The target is a Colicin D immunity protein domain-containing protein from a Bacillota bacterium.

Target sequence: MSNREEILNLFRKILSSLLCISMETSDKHLKEKSLKYINEFENEYKSYYNLKKYFISNISEIVDFCNECYEDKDVFDYAEDVEYGLRELVNLSNKKGNN

Starting nanobody, numbered sequentially along the chain: QVQLVESGGGSVQAGGSLRLSCAASGSTSSIIIVGWFRQAPGKEREGVAALFWNTDVTYYANSVKGRFTVSLDNAKNTVYLQMNSLKPEDTALYYCAALARGSPIDVESFGMSYWGQGTQVTVSA

Folding the sequences together gives this model.
Amino acid sequence: MSNREEILNLFRKILSSLLCISMETSDKHLKEKSLKYINEFENEYKSYYNLKKYFISNISEIVDFCNECYEDKDVFDYAEDVEYGLRELVNLSNKKGNN
Amino acid sequence: QVQLVESGGGSVQAGGSLRLSCAASGSTSSIIIVGWFRQAPGKEREGVAALFWNTDVTYYANSVKGRFTVSLDNAKNTVYLQMNSLKPEDTALYYCAALARGSPIDVESFGMSYWGQGTQVTVSA
């Protein structure tokens, strides 16, 4: 599996978890922010490099959102998946000579 | 603007199957998510299933996992909800809805920008 394919799979996992947050939370603020990130991801989906750049540039903000979600038991596990996906994205983006 | 038209509703006995269709028209290139929602009499509207228009990512409510499948036919701009092993508690008015680029996020409408008029599904015991 190429590094590009691994990164695309991480994007899918992050999007899936954000969709779950948006659908399961009763907190209007968390719903709005999850959908905001979904919309922003979709604006970049046609360019793999722009999408990767978006995630790397916004990782701190998205992790802060995950921390807000940890107070909501209905979406806590989905937020863990988002944060994990972001950390793996950084790890794969920093690899040298791989794939 | 996006227009959504549901079809395929009807009456079926428990254990049966139905396939709902949501035909999208208008500015369909702007669609990000299409979701299926349902509302039973006296209950709040709830999310059932959803998909991203441009990726193979889907969502299913726990009550329908393994029984319902959402899919997209890009050539027809049509989203399907295949409903198998139907139960009386699946009886509801079913709506499709879409989130579109450039539309304000309306959390009171589940974040969706456009809604169909609904199609009735009735499952008898």
């Amino acid at each position: 599996m190429s590094n590009r394919e691994e990164i695309l799979n991480l994007f899918r996992k992050i999007l899936s978890s954000l969709l779950c947050i948006s659908m399961e939370t009763s907190d209007k603020h968390l719903k709005e922010k999850s959908l905001k990130y979904i919309n922003e991801f979709e604006n970049e989906y046609k360019s793999y490099y722009n999408l990767k750049k978006y995630f790397i540039s916004n990782i701190s903000e998205i992790v802060d959102f995950c921390n807000e979600c940890y107070e909501d038991k209905d979406v806590f596990d989905y937020a863990e998946d988002v944060e994990y996906g972001l950390r793996e994205l950084v790890n794969l983006s920093n690899k040298k000579g791989n794939n | 603007q996006v227009q959504l038209v549901e079809s395929g509703g009807g009456s079926v006995q428990a254990g049966g199957s139905l396939r709902l269709s949501c035909a999208a028209s208008g500015s369909t290139s702007s669609i990000i998510i299409v979701g299926w929602f349902r509302q039973a009499p006296g209950k709040e509207r709830e999310g059932v299933a959803a998909l991203f228009w441009n990726t193979d990512v889907t969502y299913y409510a726990n009550s329908v996992k393994g029984r319902f499948t959402v899919s997209l036919d890009n050539a027809k701009n049509t989203v399907y909800l295949q409903m198998n092993s139907l139960k009386p508690e699946d009886t509801a008015l079913y709506y499709c809805a879409a989130l579109a680029r450039g539309s304000p996020i309306d959390v009171e409408s589940f974040g969706m920008s456009y809604w169909g008029q609904g199609t009735q599904v009735t499952v008898s015991a």

Every structure and outcome here is computed, and none comes from a binding measurement.

## Mutant 1: E108G

We begin in the nanobody's CDR3 with E108G, and the modelled interaction holds about level. Glutamate forms a salt bridge with the target's K28, while glycine makes no lasting contact. The bridge apparently adds little, and the starting design remains the running best.

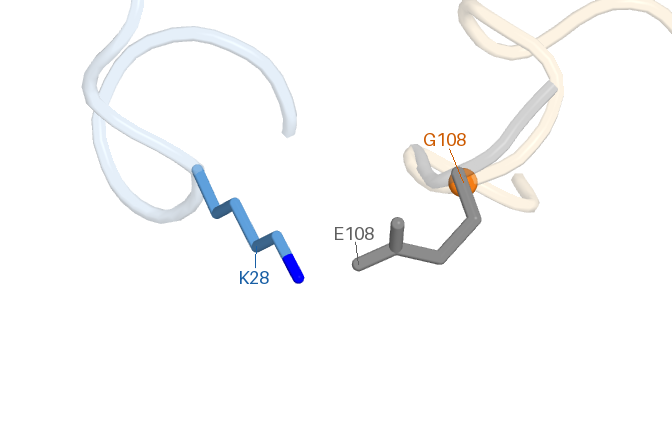
E108G beside target K28, with the old side chain in gray, the new one in orange and target residues in blue. Dashes in these pictures mark polar contacts in a single prediction; the discussion ignores those that don't recur across predictions.

## Mutant 2: N54K

With N54K in CDR2, the modelled interaction gets weaker. Asparagine rests against the target's Y45. Lysine gives up that contact and brings a positive charge close to the target's K46, so repulsion is a likely contributor. We keep N54.

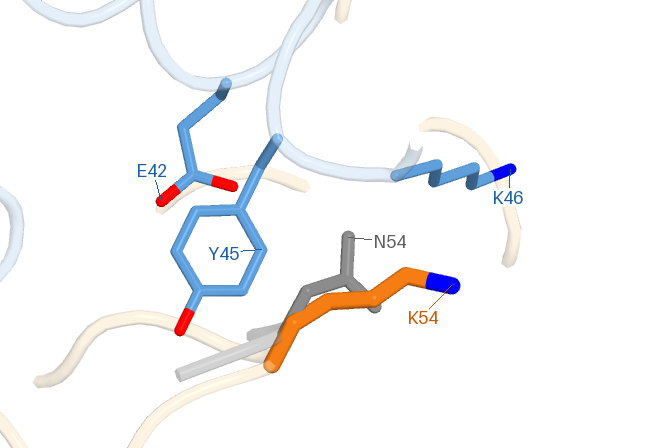
N54K with target E42, Y45 and K46.

## Mutant 3: G111D

G111D, in CDR3, weakens the modelled interaction. Glycine only grazes the target's L35, and aspartate does little more with K31 and L35. Elsewhere, binder I33 and A50 pick up target L19, but binder V107 loses its packing against K28, K31 and E32. Adding a side chain may disturb the loop, and glycine stays.

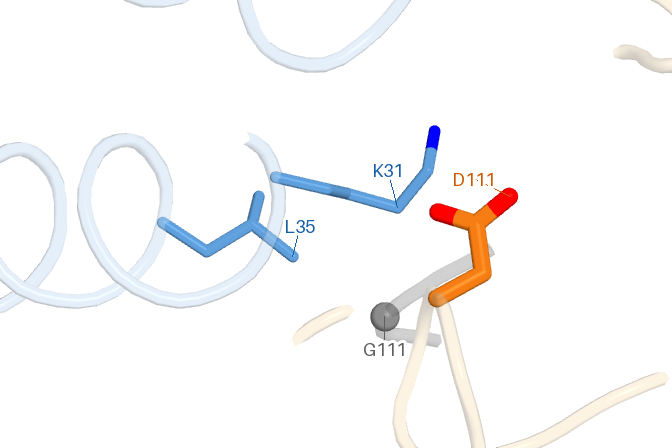
G111D with target K31 and L35.

## Mutant 4: F52K

Back in CDR2, F52K makes the modelled interaction much weaker. Phenylalanine lies against the target's L15, L19, I38 and E42. Lysine keeps only E42, with which it forms a salt bridge, while binder I33 picks up L19. An ion pair seems a poor exchange for covering this hydrophobic patch, so we retain F52.

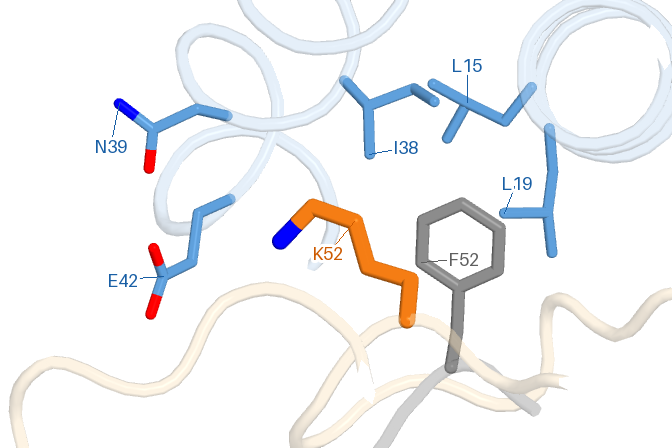
F52K with target L15, L19, I38, N39 and E42.

## Mutant 5: I33F

Now take I33F in CDR1: the modelled interaction gets stronger. Isoleucine reaches only the target's I38, whereas the ring spans L19, L35 and I38. Binder A50 also gains L19, although V107 loses target K31. The larger side chain probably fills more of the nonpolar surface of these helices. F33 enters the running best.

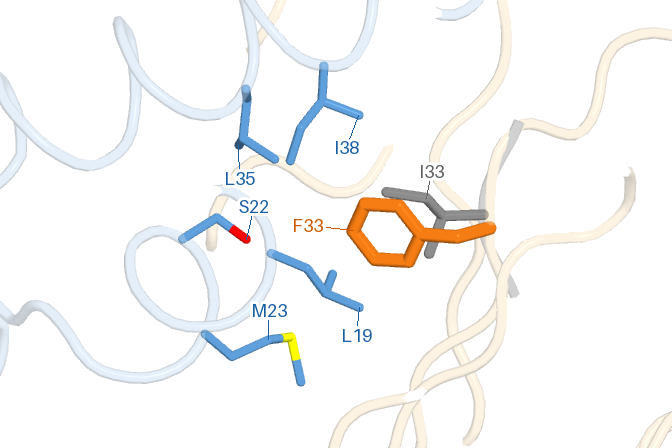
I33F with target L19, S22, M23, L35 and I38.

## Mutant 6: T55I

The CDR2 substitution T55I strengthens the modelled interaction. Threonine merely brushes the target's L15, E42 and Y45, while isoleucine settles against L15, F41 and Y45. Nonpolar carbon presumably suits these leucine and aromatic neighbours better than a hydroxyl does. The gain comes even though binder D56 loses its salt bridge with target R12. We carry I55 forward alongside F33.

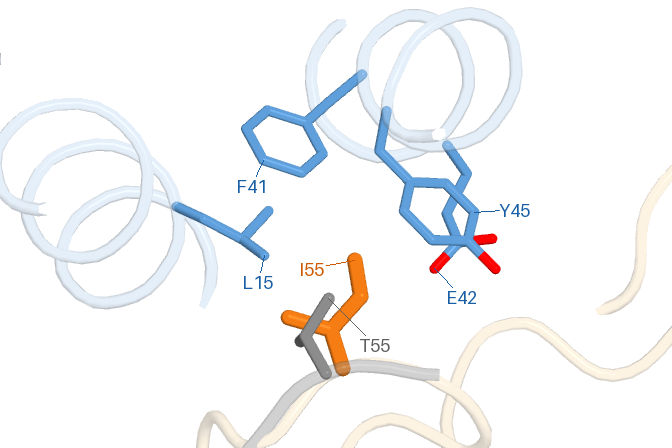
T55I with target L15, F41, E42 and Y45.

## Mutant 7: F110G

For F110G in CDR3, the modelled interaction is essentially unchanged. The ring only skims the target's K31 and L35, and glycine stays in faint contact with K31. Large as it is, this phenylalanine seems to do little at the interface. The running best keeps F110.

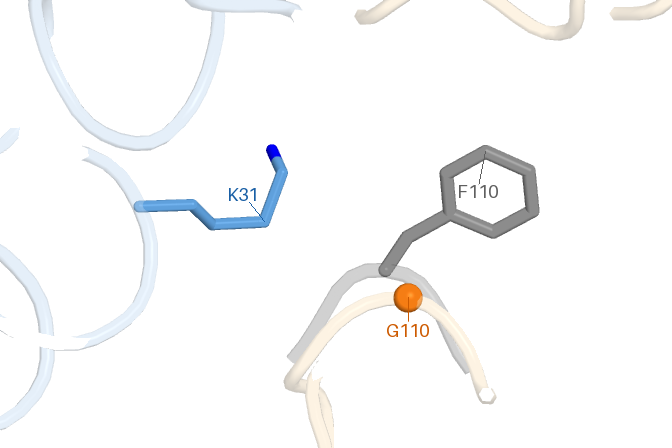
F110G with target K31.

## Mutant 8: L99F

L99F, also in CDR3, gives a stronger modelled interaction. Leucine hardly reaches the target's L35 and I38, but phenylalanine presses against both and against N39. The longer reach probably closes a gap next to the surface that binder F33 covers. A backbone hydrogen bond between binder D56 and target R12 disappears. F99 joins F33 and I55 in the running best.

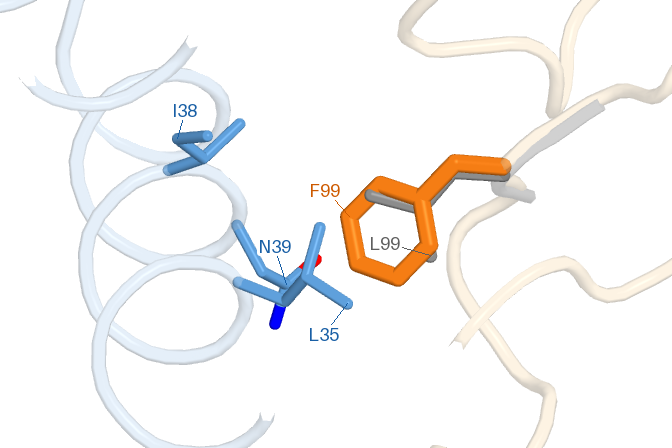
L99F with target L35, I38 and N39.

## Mutant 9: I55W

Returning to CDR2 with I55W, we find the modelled interaction about the same. Tryptophan keeps isoleucine's contacts with the target's L15, F41 and Y45, adds F11, R12 and L51, and hydrogen-bonds to E42. Binder N54 also meets target Y45. These contacts do not explain the flat result, which reminds us that touching more need not help. I55 stays.

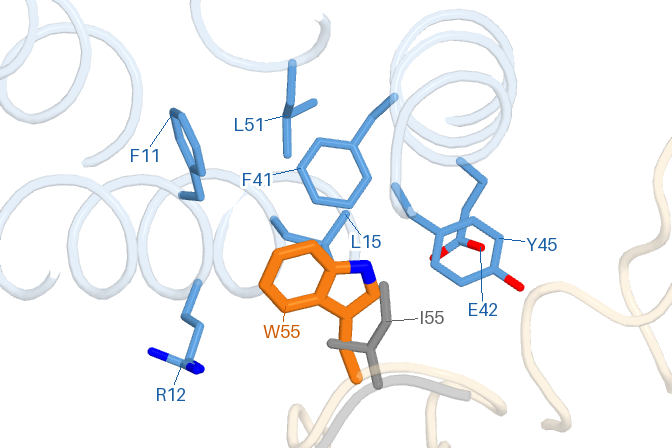
I55W with target F11, R12, L15, F41, E42, Y45 and L51.

## Mutant 10: A50V

A50V in CDR2 leaves the modelled interaction where it was. Alanine and valine both sit against the target's L19 and M23, so the extra methyl groups appear to fit without finding new partners. Binder I55 gains packing with target E42, and binder E108 with target K28, to no net benefit. We keep A50.

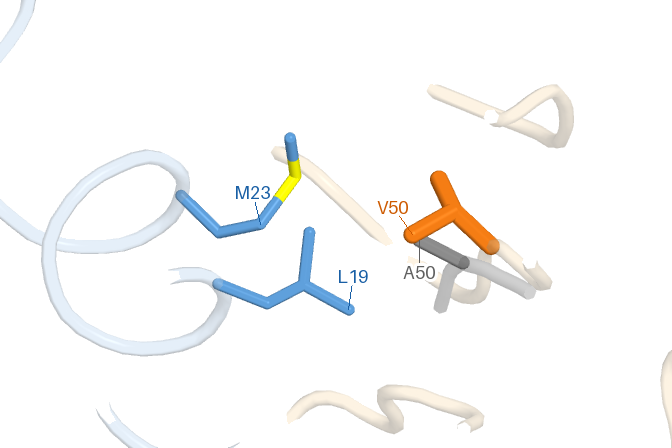
A50V with target L19 and M23.

## Mutant 11: F52L

With F52L in CDR2, the modelled interaction scarcely moves. Phenylalanine now covers the target's L15, L19 and I38, and leucine holds only L15. Binder F33 gains target M23 and binder E108 packs against K28, while binder F99 loses I38. Unlike lysine earlier, leucine keeps the site nonpolar, which may be enough now that F33 also covers L19 and I38. F52 remains.

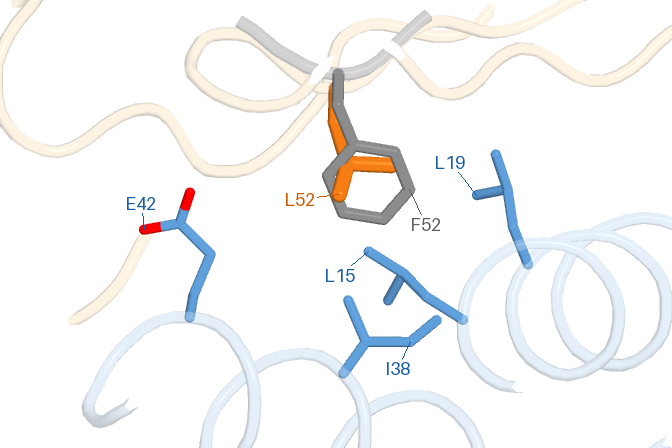
F52L with target L15, L19, I38 and E42.

## Mutant 12: T58I

Next comes T58I in CDR2, with no real change in the modelled interaction. Threonine lightly touches the target's S16 and L19, and isoleucine is just as tentative with L19. A more hydrophobic side chain presumably helps only if it can reach the surface. The running best retains T58.

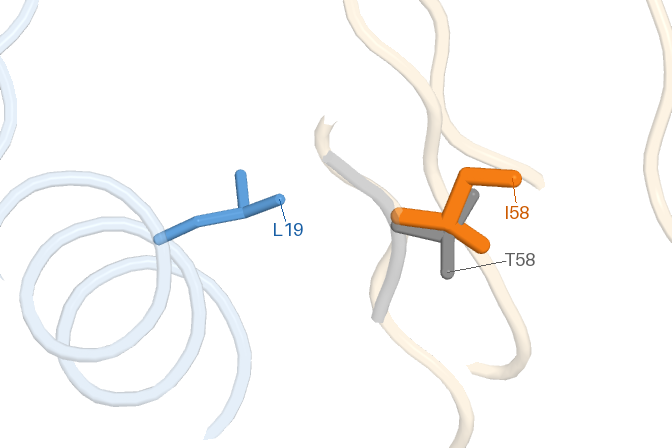
T58I with target L19.

## Mutant 13: Y59L

The modelled interaction gets much weaker with Y59L in CDR2. Tyrosine lies across the target's L19, C20, M23 and E24, and hydrogen-bonds to E24. Leucine keeps L19, C20 and M23 but loses E24 altogether. Farther away, binder F99 lets go of target I38, and binder I105 of target K36. Either the ring or its hydroxyl could be what matters, and we keep Y59.

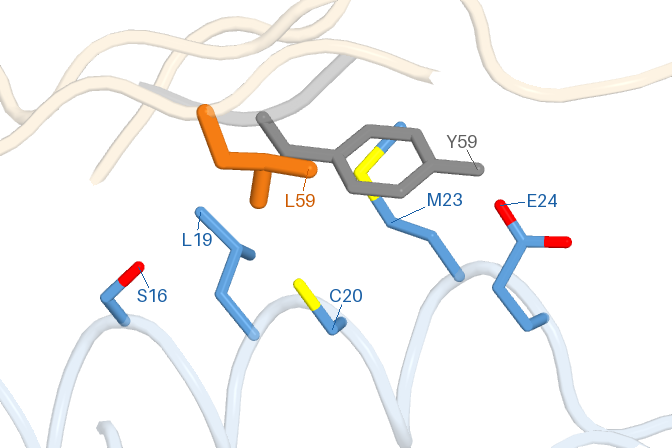
Y59L with target S16, L19, C20, M23 and E24.

## Mutant 14: E108G

We revisit E108G in CDR3, now with F33, I55 and F99 in place, and the modelled interaction again holds steady. The salt bridge with the target's K28 goes, with no stable contact from glycine, while binder D56 regains its backbone hydrogen bond with target R12. The K28 bridge looks dispensable in both settings. E108 stays in the running best.

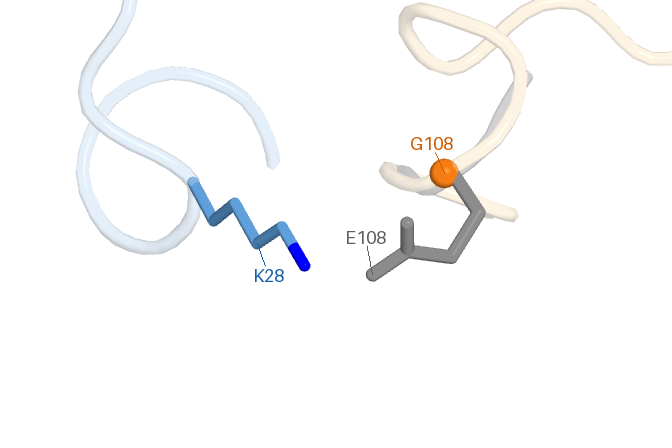
E108G with target K28.

## Mutant 15: R101L

R101L in CDR3 leaves the modelled interaction far weaker. Arginine forms a salt bridge with the target's E42, which leucine cannot do. The mutant cannot be placed on the target with confidence, so its contacts are unknown. We can only infer that this charge pair helps to anchor the nanobody. R101 is retained.

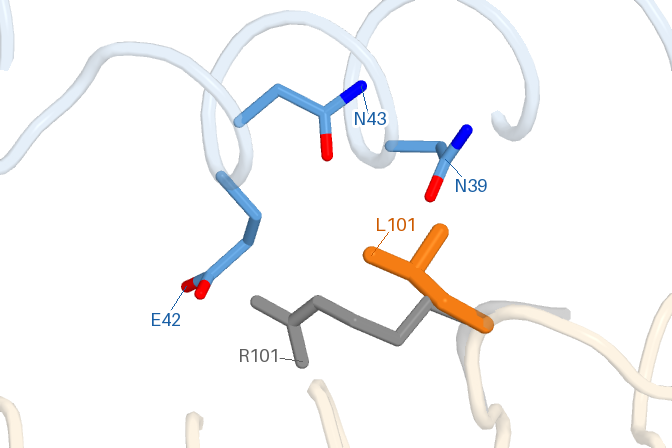
R101L, laid onto the earlier design's pose, with target N39, E42 and N43.

## Mutant 16: F52W

When we make F52W in CDR2, the modelled interaction weakens. Tryptophan preserves phenylalanine's contacts with the target's L15, L19 and I38, adds F41, and hydrogen-bonds to E42. Binder E108 also packs against target K28. Nothing here accounts for the decline, though the bulkier ring may fit less comfortably than phenylalanine or leucine. We stay with F52.

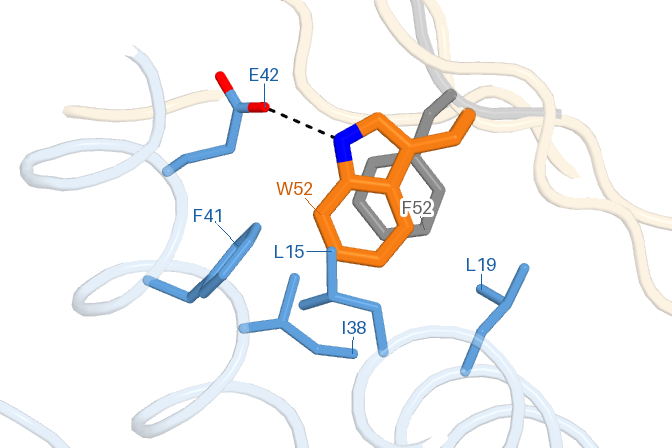
F52W with target L15, L19, I38, F41 and E42.

## Mutant 17: Y59F

Y59F, in CDR2, makes little difference to the modelled interaction. Phenylalanine loses the hydrogen bond to the target's E24 but still lies across L19, C20, M23 and E24. Set beside the large loss with leucine, this suggests that the ring's shape and reach matter much more than the hydroxyl. The running best keeps Y59.

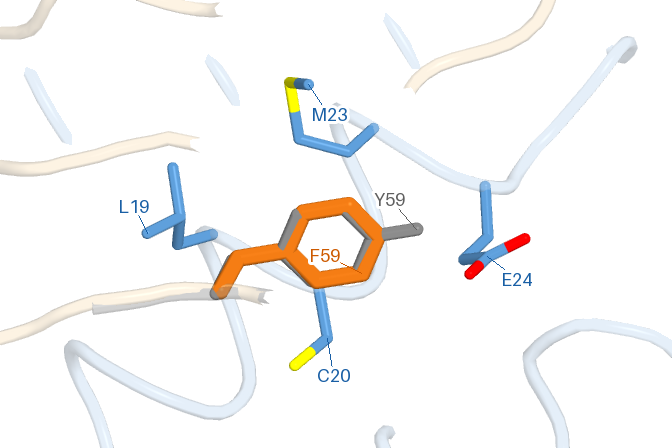
Y59F with target L19, C20, M23 and E24.

## Mutant 18: V57W

V57W in CDR2 yields a weaker modelled interaction. Valine nestles against the target's R12, L15 and S16, while tryptophan lies farther along the helix, on S16, L19 and C20. Binder F52 and F99 both lose target I38, and binder I55 loses F41. The big ring probably pushes its neighbours out of position, so V57 stays.

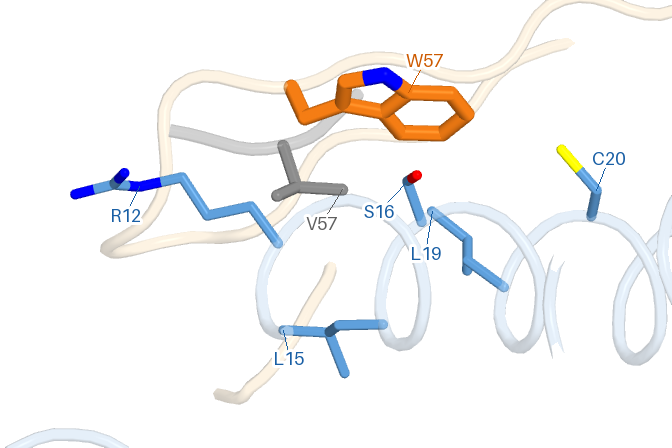
V57W with target R12, L15, S16, L19 and C20.

## What this target wants

The best design overall carries I33F, T55I and L99F. Its modelled interaction is far stronger than that of the starting nanobody, and its interface is predicted with confidence.

Final sequence: QVQLVESGGGSVQAGGSLRLSCAASGSTSSIIFVGWFRQAPGKEREGVAALFWNIDVTYYANSVKGRFTVSLDNAKNTVYLQMNSLKPEDTALYYCAAFARGSPIDVESFGMSYWGQGTQVTVSA

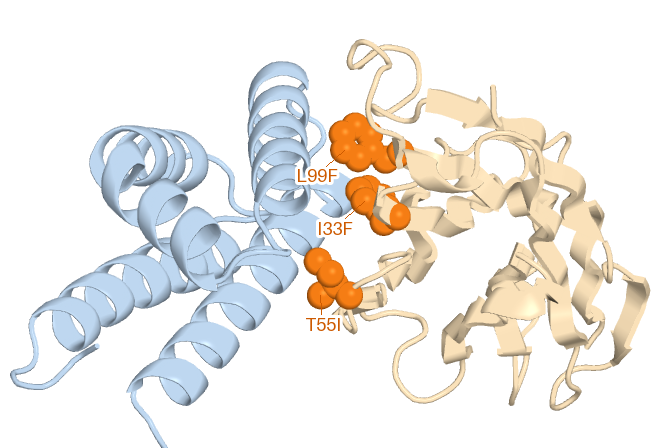
The whole final complex, with the target in pale blue, the binder in pale orange and the side chains that differ from the start as orange spheres.

Above all, the predictions favor close nonpolar packing on the target's helical face, around L15, L19, M23, L35, I38 and F41. On the binder, that means phenylalanine at 33 and 99 to cover L35 and I38, and a hydrophobic residue at 55 against L15, F41 and Y45, where isoleucine does as well as tryptophan. Position 52 suits a moderately sized nonpolar side chain, either phenylalanine or leucine. Position 59 calls for an aromatic ring across L19, C20, M23 and E24, with the hydroxyl optional.

Among charged contacts, the predictions favor keeping binder R101 paired with target E42, whereas the bridge from binder E108 to target K28 can be spared. The substitutions tried at binder positions 50, 58 and 110 make little difference.

The models argue against lysine at binder position 52, on the hydrophobic patch, or at 54, near target K46. They also disfavor aspartate at 111, leucine at 59 or 101, and tryptophan at 52 or 57. Extra bulk is predicted to help where a side chain falls short of nonpolar surface, and to add nothing or do harm where the packing is already made.